Shaping a minibinder against a Flavobacterium thiol-disulfide isomerase

The target, a Flavobacterium thiol-disulfide isomerase or one domain of it: MKSTIVIALLLFSNAGYTQEWYTNLDTAKARAISENKNILLVFSGSDWNPSSIALEKEVWQSEEFKADVLTHWVLLSADFPQKNPGSKPVNVQNDNMVLAEKYNRDGFFPWIVVLDKYGKVLGKTGYDTEMSVREYINHIKSFLR

The starting binder, 63 residues long: MKSKHEYRQEIYDLLDEADTAEDYQRVIDLIDEAFERYPNSKKFVAFLEEKKEFYEARKEAAQ

Predicted complex (target, then binder):
């Protein structure tokens, strides 16, 4: 049903990025089940929200986080740009709306949702720039306990 | 005793279940407690002010 969403995932993986970010929930769950991992869902405003930009730069690009992805996470992204909203394919825009309705009712940015491999919410939080990178990574991992 | 990080997360947890004016008032009361505890923490105060303004409006709409 959501096969066009897989196309959006391929666009992320084909852009020369060092780690894969899925955009479709069912695809992320299938990968998480296959690899026996949890899902880290991130809602961001990549071109307007300063905390989202800082989170990308300081945490997601850190070597500490990249190491944790190998063992803990399938990454799922719902990015809502404002300068070029049409820059996302329509199927990705639709998937983002489905994700936000299900997991980000109040519209927080950035918003981080830890899911099990079946999509059950284990915890939700924002980005606290007063935490060190290691403290923040440990905070989001604490929901797995 | 309760850290700024703990207040942030407790606010998020209460909002996850909030639906009634009474629920939103509980969040506002927690925000006010956090203000009293950390009145001089600029980034944290900015966070608290933002959430209070937003959820006071939600409370008013829910009455």
């Amino acid at each position: 049903m959501k096969s066009t969403i897989v196309i959006a995932l391929l666009l992320f993986s084909n852009a020369g990025y060092t780690q894969e970010w899925y955009t479709n929930l069912d695809t992320a769950k299938a990968r998480a089940i296959s690899e026996n991992k949890n899902i880290l869902l991130v809602f961001s405003g990549s071109d307007w929200n300063p905390s989202s930009i800082a989170l990308e730069k300081e945490v997601w690009q850190s070597e500490e986080f990249k190491a944790d992805v190998l063992t803990h996470w399938v990454l799922l992204s719902a990015d809502f740009p404002q300068k070029n909203p049409g820059s996302k394919p329509v199927n990705v825009q639709n998937d983002n709306m489905v994700l936000a309705e299900k997991y980000n009712r109040d519209g927080f940015f950035p918003w981080i949702v830890v899911l099990d491999k079946y999509g059950k919410v284990l915890g939700k939080t924002g980005y606290d720039t007063e935490m060190s990178v290691r403290e923040y990574i440990n905070h989001i991992k604490s929901f797995l306990r | 005793m309760k850290s700024k990080h703990e207040y942030r997360q407790e606010i998020y947890d209460l909002l996850d279940e909030a639906d009634t004016a009474e629920d939103y008032q509980r969040v506002i009361d927690l925000i006010d407690e956090a203000f009293e505890r950390y009145p001089n923490s600029k980034k944290f105060v900015a966070f608290l002010e933002e959430k209070k303004e937003f959820y006071e409006a939600r409370k008013e709409a829910a009455q």

The target site spans strand residues Trp111, Lys124 and Thr125, loops at Asp106 to Phe108 and Gly126 to Met131, and a helix bearing His139 and Phe143. The binder meets it mainly with helices 1 and 3. Residues numbered above 100 are the target's, and the rest are the binder's.

All structures here are modelled, so every effect on binding is a prediction rather than a measurement. Each mutant is made from and compared with the working design, the best so far.

What does Asp16Arg do in helix 1?

Prediction: The modelled interface deteriorates sharply. Asp16 packs against target Lys124 and forms a salt bridge with it, whereas the mutant has no reliable placement. Setting a positive charge beside the lysine is the likely problem.

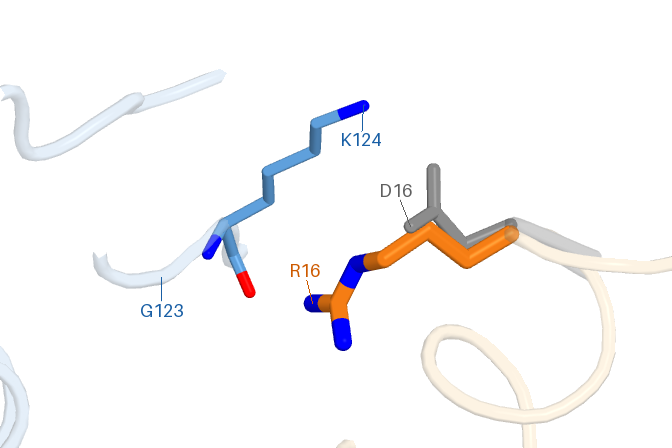
Asp16Arg overlaid on the earlier pose near Gly123 and Lys124, with the old side chain gray, the new one orange and target residues blue. Only one of the repeated predictions is pictured each time, with dashes for its possible hydrogen bonds; a bond that most other predictions lack is treated as absent in the text.

What about Asp16Ala together with Tyr55Phe in helix 3?

Prediction: The calculation strongly disfavors the pair. Ala16 packs against target Trp111 and Lys124 but cannot form the salt bridge. Phe55 lacks the hydroxyl that bonded to Asp106 and only grazes Phe108. Contacts shift elsewhere too, and neither mutation can be singled out.

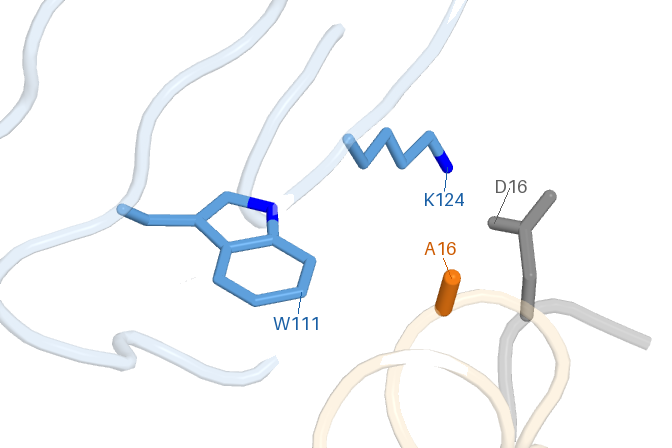
Asp16Ala with target Trp111 and Lys124.

How do Gln9His and Leu15Phe fare together in helix 1?

Prediction: This mutant scores far below the working design, and its position on the target is uncertain. Gln9 hydrogen-bonds to target Thr125, His139 and the Lys124 backbone, while Leu15 rests on Phe108. Rigid rings may fit these places poorly, though either mutation could be responsible.

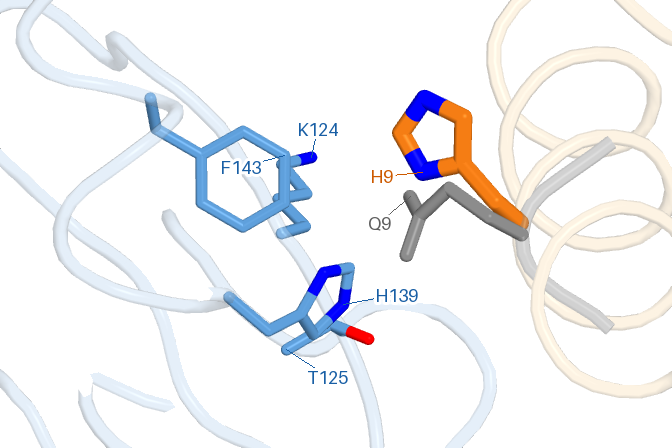
Gln9His overlaid on the earlier pose, with target Lys124, Thr125, His139 and Phe143.

What follows from Lys4Glu, near the start of helix 1?

Prediction: The modelled interface deteriorates. Lys4 forms a salt bridge with target Glu130, and Glu4 puts a negative charge near that same carboxylate, presumably turning attraction into repulsion.

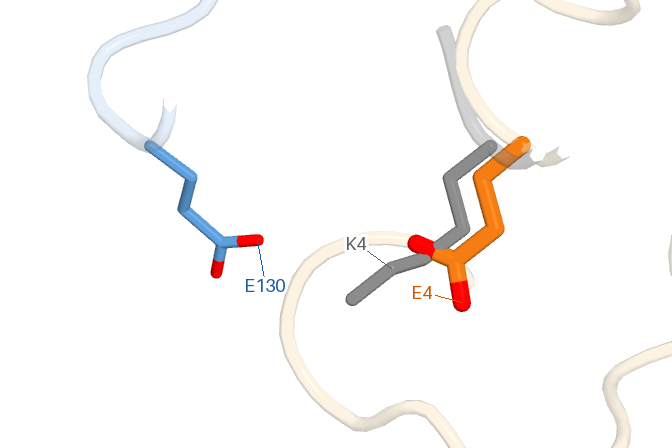
Lys4Glu with target Glu130.

How does Phe54Arg in helix 3 compare?

Prediction: It is favored by the calculation and joins the working design. Phe54 has no consistent target contact, but Arg54 packs on Phe108 and hydrogen-bonds to the Asp106 backbone. A long side chain with a polar tip seems suited to a loop offering both a ring and a backbone partner.

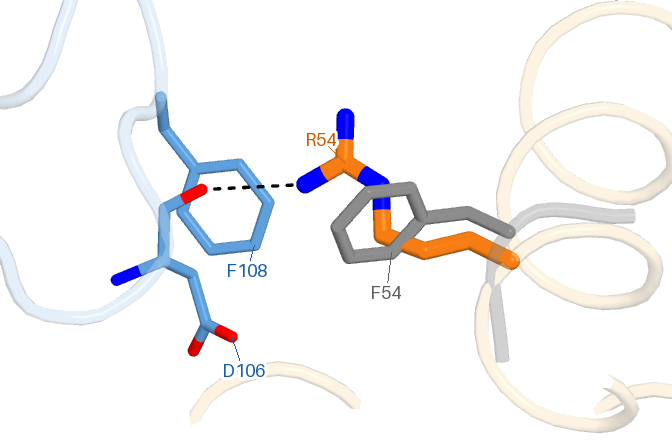
Phe54Arg with target Asp106 and Phe108.

Where does Asp16Glu leave the interface?

Prediction: The mutant scores below the working design. Glu16 keeps both the packing and the salt bridge with target Lys124, so the contacts do not explain the drop. Side-chain length may matter here as well as charge.

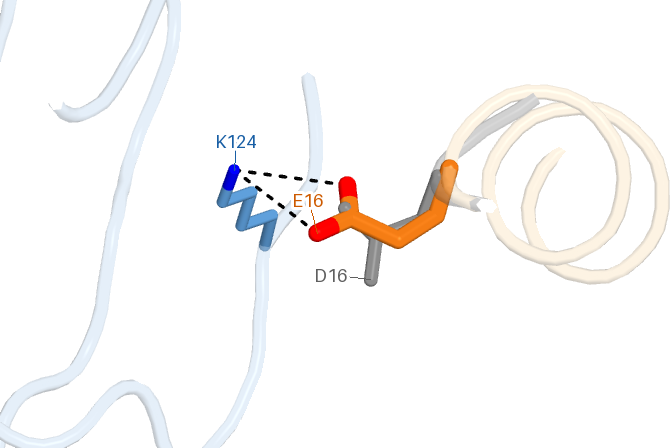
Asp16Glu with target Lys124.

What happens with Tyr12Phe and Leu15Met in helix 1?

Prediction: The modelled interface improves, and both mutations carry forward. Phe12 keeps the tyrosine's packing on target Trp111, Thr125 and Gly126, though not on Phe108. Met15 still packs on Phe108 but loses a backbone hydrogen bond to Arg105. Elsewhere, Arg8 gains a salt bridge to Glu130 and Asp16 meets Trp111, while other contacts fade, including Arg54's hydrogen bond. The side chains may settle better overall, but the credit cannot be divided.

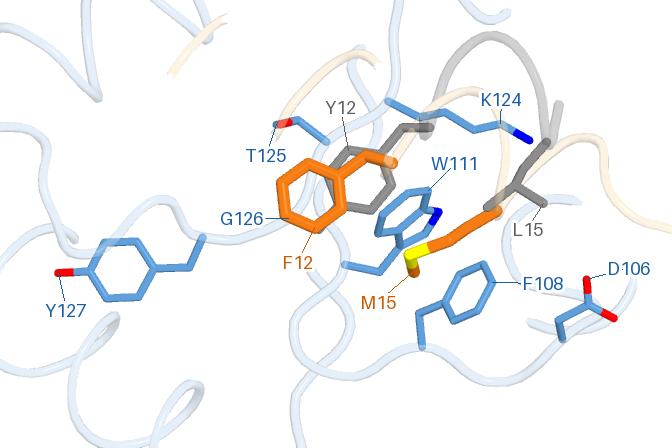
Tyr12Phe and Leu15Met with target residues including Phe108, Trp111, Thr125 and Gly126.

And Asp13Ser, also in helix 1?

Prediction: This mutation is heavily disfavored by the calculation. Asp13 only brushes target Lys124, Ser13 has no lasting contact, and the binder sits differently. Negative charge near the lysine may help orient the helix, although so faint a contact explains little.

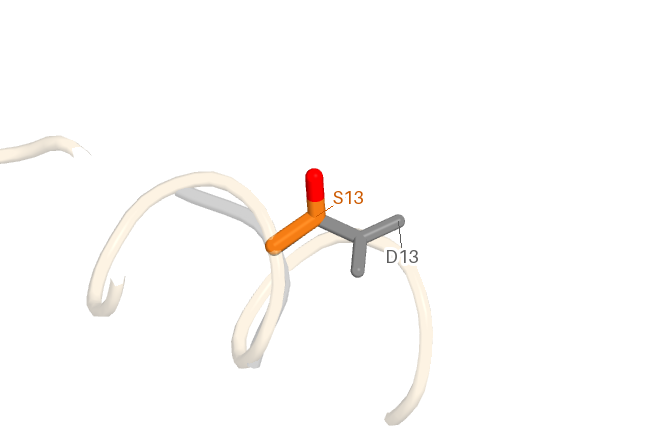
Asp13Ser, with the old binder overlaid on the new pose and no target residue close enough to draw.

What comes of pairing Ala18Gln, in the loop after helix 1, with Arg54Gln?

Prediction: The pair scores far below the working design and yields no dependable pose. Beforehand, Ala18 just reaches target Asp106 and Arg54 just reaches Phe108. Added bulk at 18 or lost charge at 54 could matter, and this mutant cannot separate them.

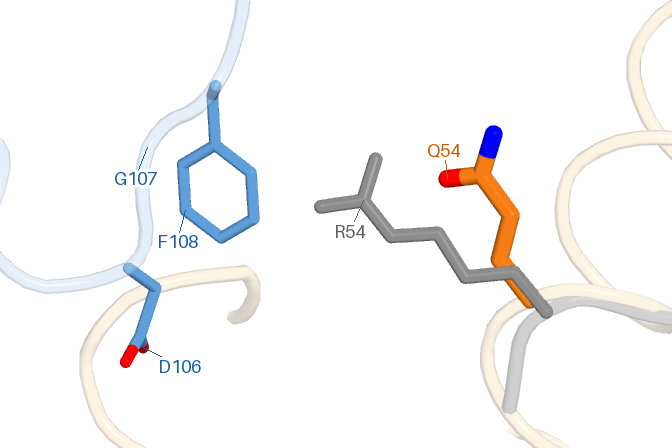
Arg54Gln overlaid on the earlier pose, with target Asp106, Gly107 and Phe108.

What is the effect of Phe12Leu?

Prediction: The modelled interface deteriorates badly. Phe12 lies against target Trp111, Thr125 and Gly126, while the leucine mutant cannot be placed with confidence. Since tyrosine also packs here, the patch appears to need a broad, flat ring, beyond hydrophobicity alone.

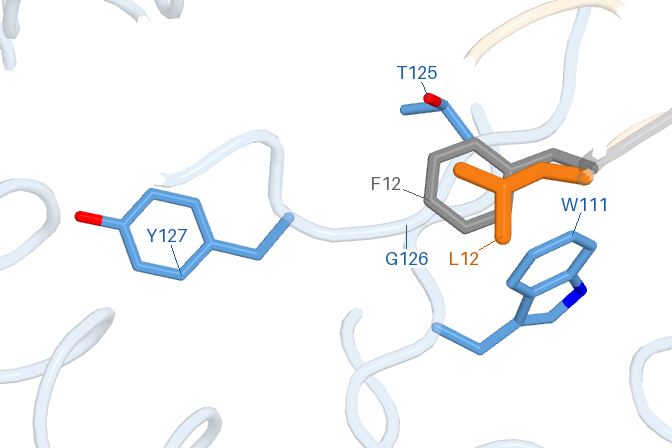
Phe12Leu overlaid on the earlier pose, with target Trp111, Thr125, Gly126 and Tyr127.

How does Asp16Leu turn out?

Prediction: The calculation strongly disfavors it. Aspartate's packing on target Trp111 and Lys124 disappears along with the salt bridge, and the repositioned binder leaves Leu16 skimming Arg145. Taken with the other substitutions here, this suggests that a short, acidic side chain fits best.

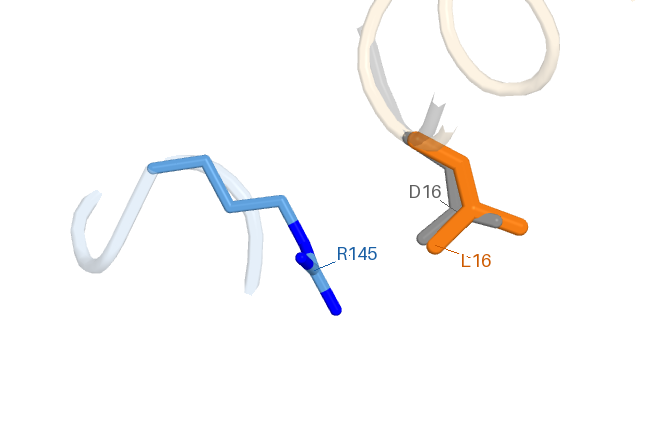
Asp16Leu near target Arg145, with the old binder overlaid on the new pose.

What does Ala18Val do?

Prediction: It scores far below the working design. Valine, like alanine, makes only glancing contact with target Asp106, and Arg54 and Arg58 even gain polar contacts to that residue. The contacts do not account for the result; the binder's loop may simply favor a small residue.

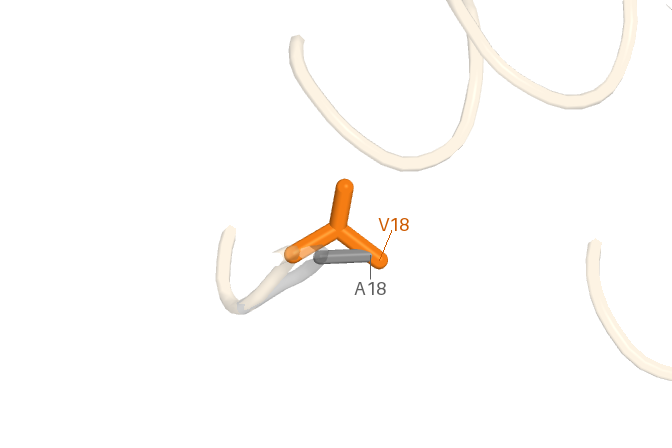
Ala18Val, with no target residue close enough to draw.

What about Lys43Val with Phe44Met, in helix 3?

Prediction: The modelled interface deteriorates greatly, leaving the pose unresolved. Lys43 packs against target Glu130, which Phe44 touches lightly. Valine removes a nearby positive charge and suits helices less well, while methionine removes a ring, so either could contribute.

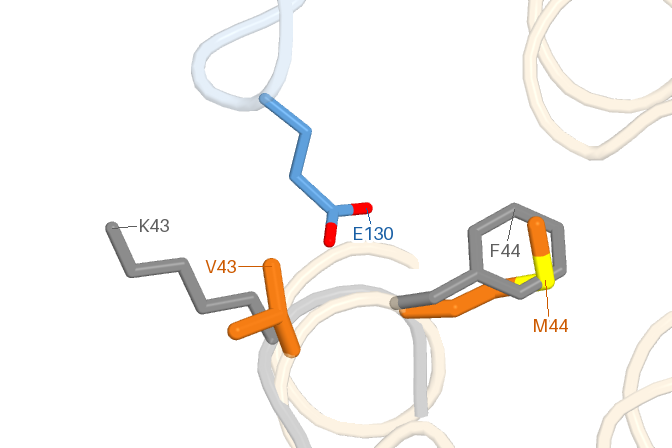
Lys43Val and Phe44Met overlaid on the earlier pose, with target Glu130.

How does Arg58Lys, late in helix 3, fare?

Prediction: The mutant scores above the working design and replaces it. Arg58 grazes target Asp106 and Phe108, whereas Lys58 grazes only Asp106, and Arg54 regains its hydrogen bond to the Asp106 backbone. The slimmer lysine may leave Arg54 more room while preserving the positive charge.

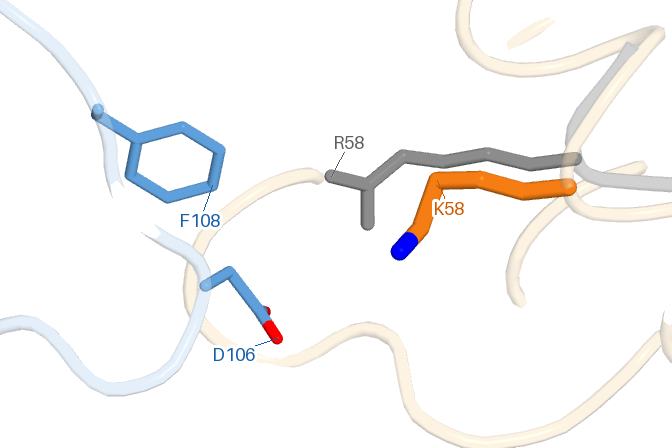
Arg58Lys with target Asp106 and Phe108.

What follows from Tyr55Val?

Prediction: It is strongly disfavored by the calculation. Tyr55's light touch on target Phe108 is lost, although Arg54 gains a hydrogen bond to the Gly107 backbone and Lys58 packs on Asp106. These shifts hardly explain the drop; tyrosine may support the binder's own helix packing better than a short, branched residue.

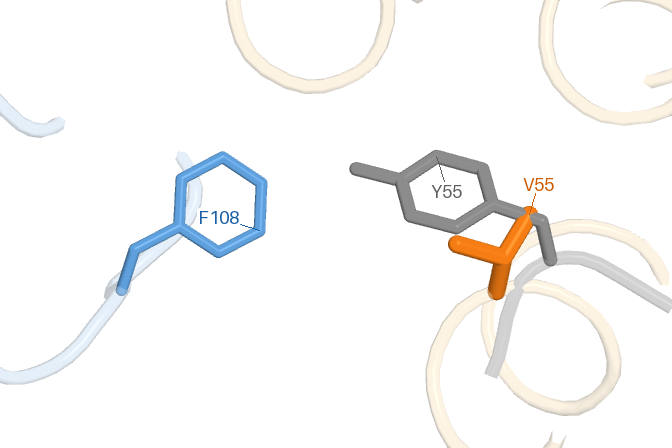
Tyr55Val with target Phe108.

What happens with Phe44Arg?

Prediction: The modelled interface deteriorates steeply. Where Phe44 only brushes target Glu130, Arg44 packs against it and forms a salt bridge. Binder Ser41 also bonds to Glu130, and Arg8 to the Tyr127 backbone, but Arg8 and Lys43 lose their Glu130 contacts. The new arginine may merely displace existing partners, at the cost of a ring that could steady the binder.

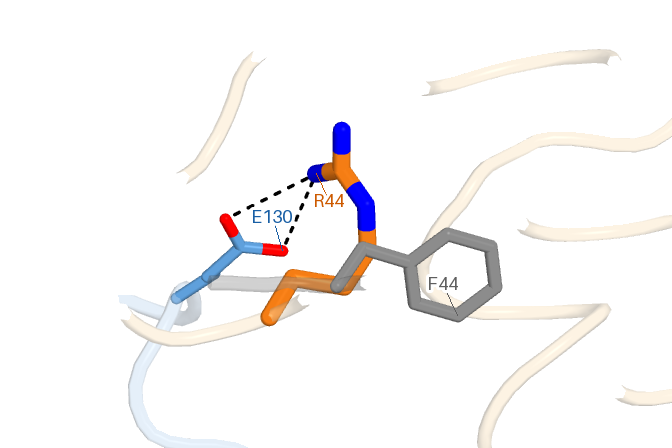
Phe44Arg with target Glu130.

The best design overall carries Tyr12Phe, Leu15Met, Phe54Arg and Arg58Lys. It scores far above the start, and its interface is predicted with confidence.

Its sequence: MKSKHEYRQEIFDLMDEADTAEDYQRVIDLIDEAFERYPNSKKFVAFLEEKKERYEAKKEAAQ

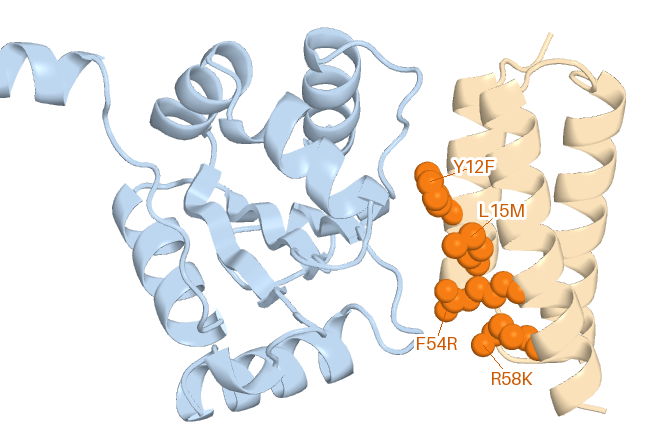
The final complex, with the target pale blue, the binder pale orange and side chains that differ from the start as orange spheres.

What, then, does this target want? The predictions favor an interface carried by helix 1, with an aromatic ring at 12 against target Trp111, Thr125 and Gly126, and aspartate at 16 beside Lys124. Gln9 supplies hydrogen bonds to Thr125, His139 and the Lys124 backbone, and Met15 lays a flexible hydrophobic chain on Phe108, though neither is tested alone. Lys4, Arg8 and Lys43 offer positive charge to the acidic loop holding Asp128 and Glu130, where His5 also packs. On helix 3, the calculation favors arginine at 54 and lysine at 58, facing the Asp106 loop.

The predictions argue against an acid at 4, leucine at 12, and longer or uncharged residues at 16. They also favor keeping Asp13, Ala18, Phe44 and Tyr55, which hardly touch the target in the final design: a residue can matter with little contact, and a new salt bridge need not improve the modelled interface.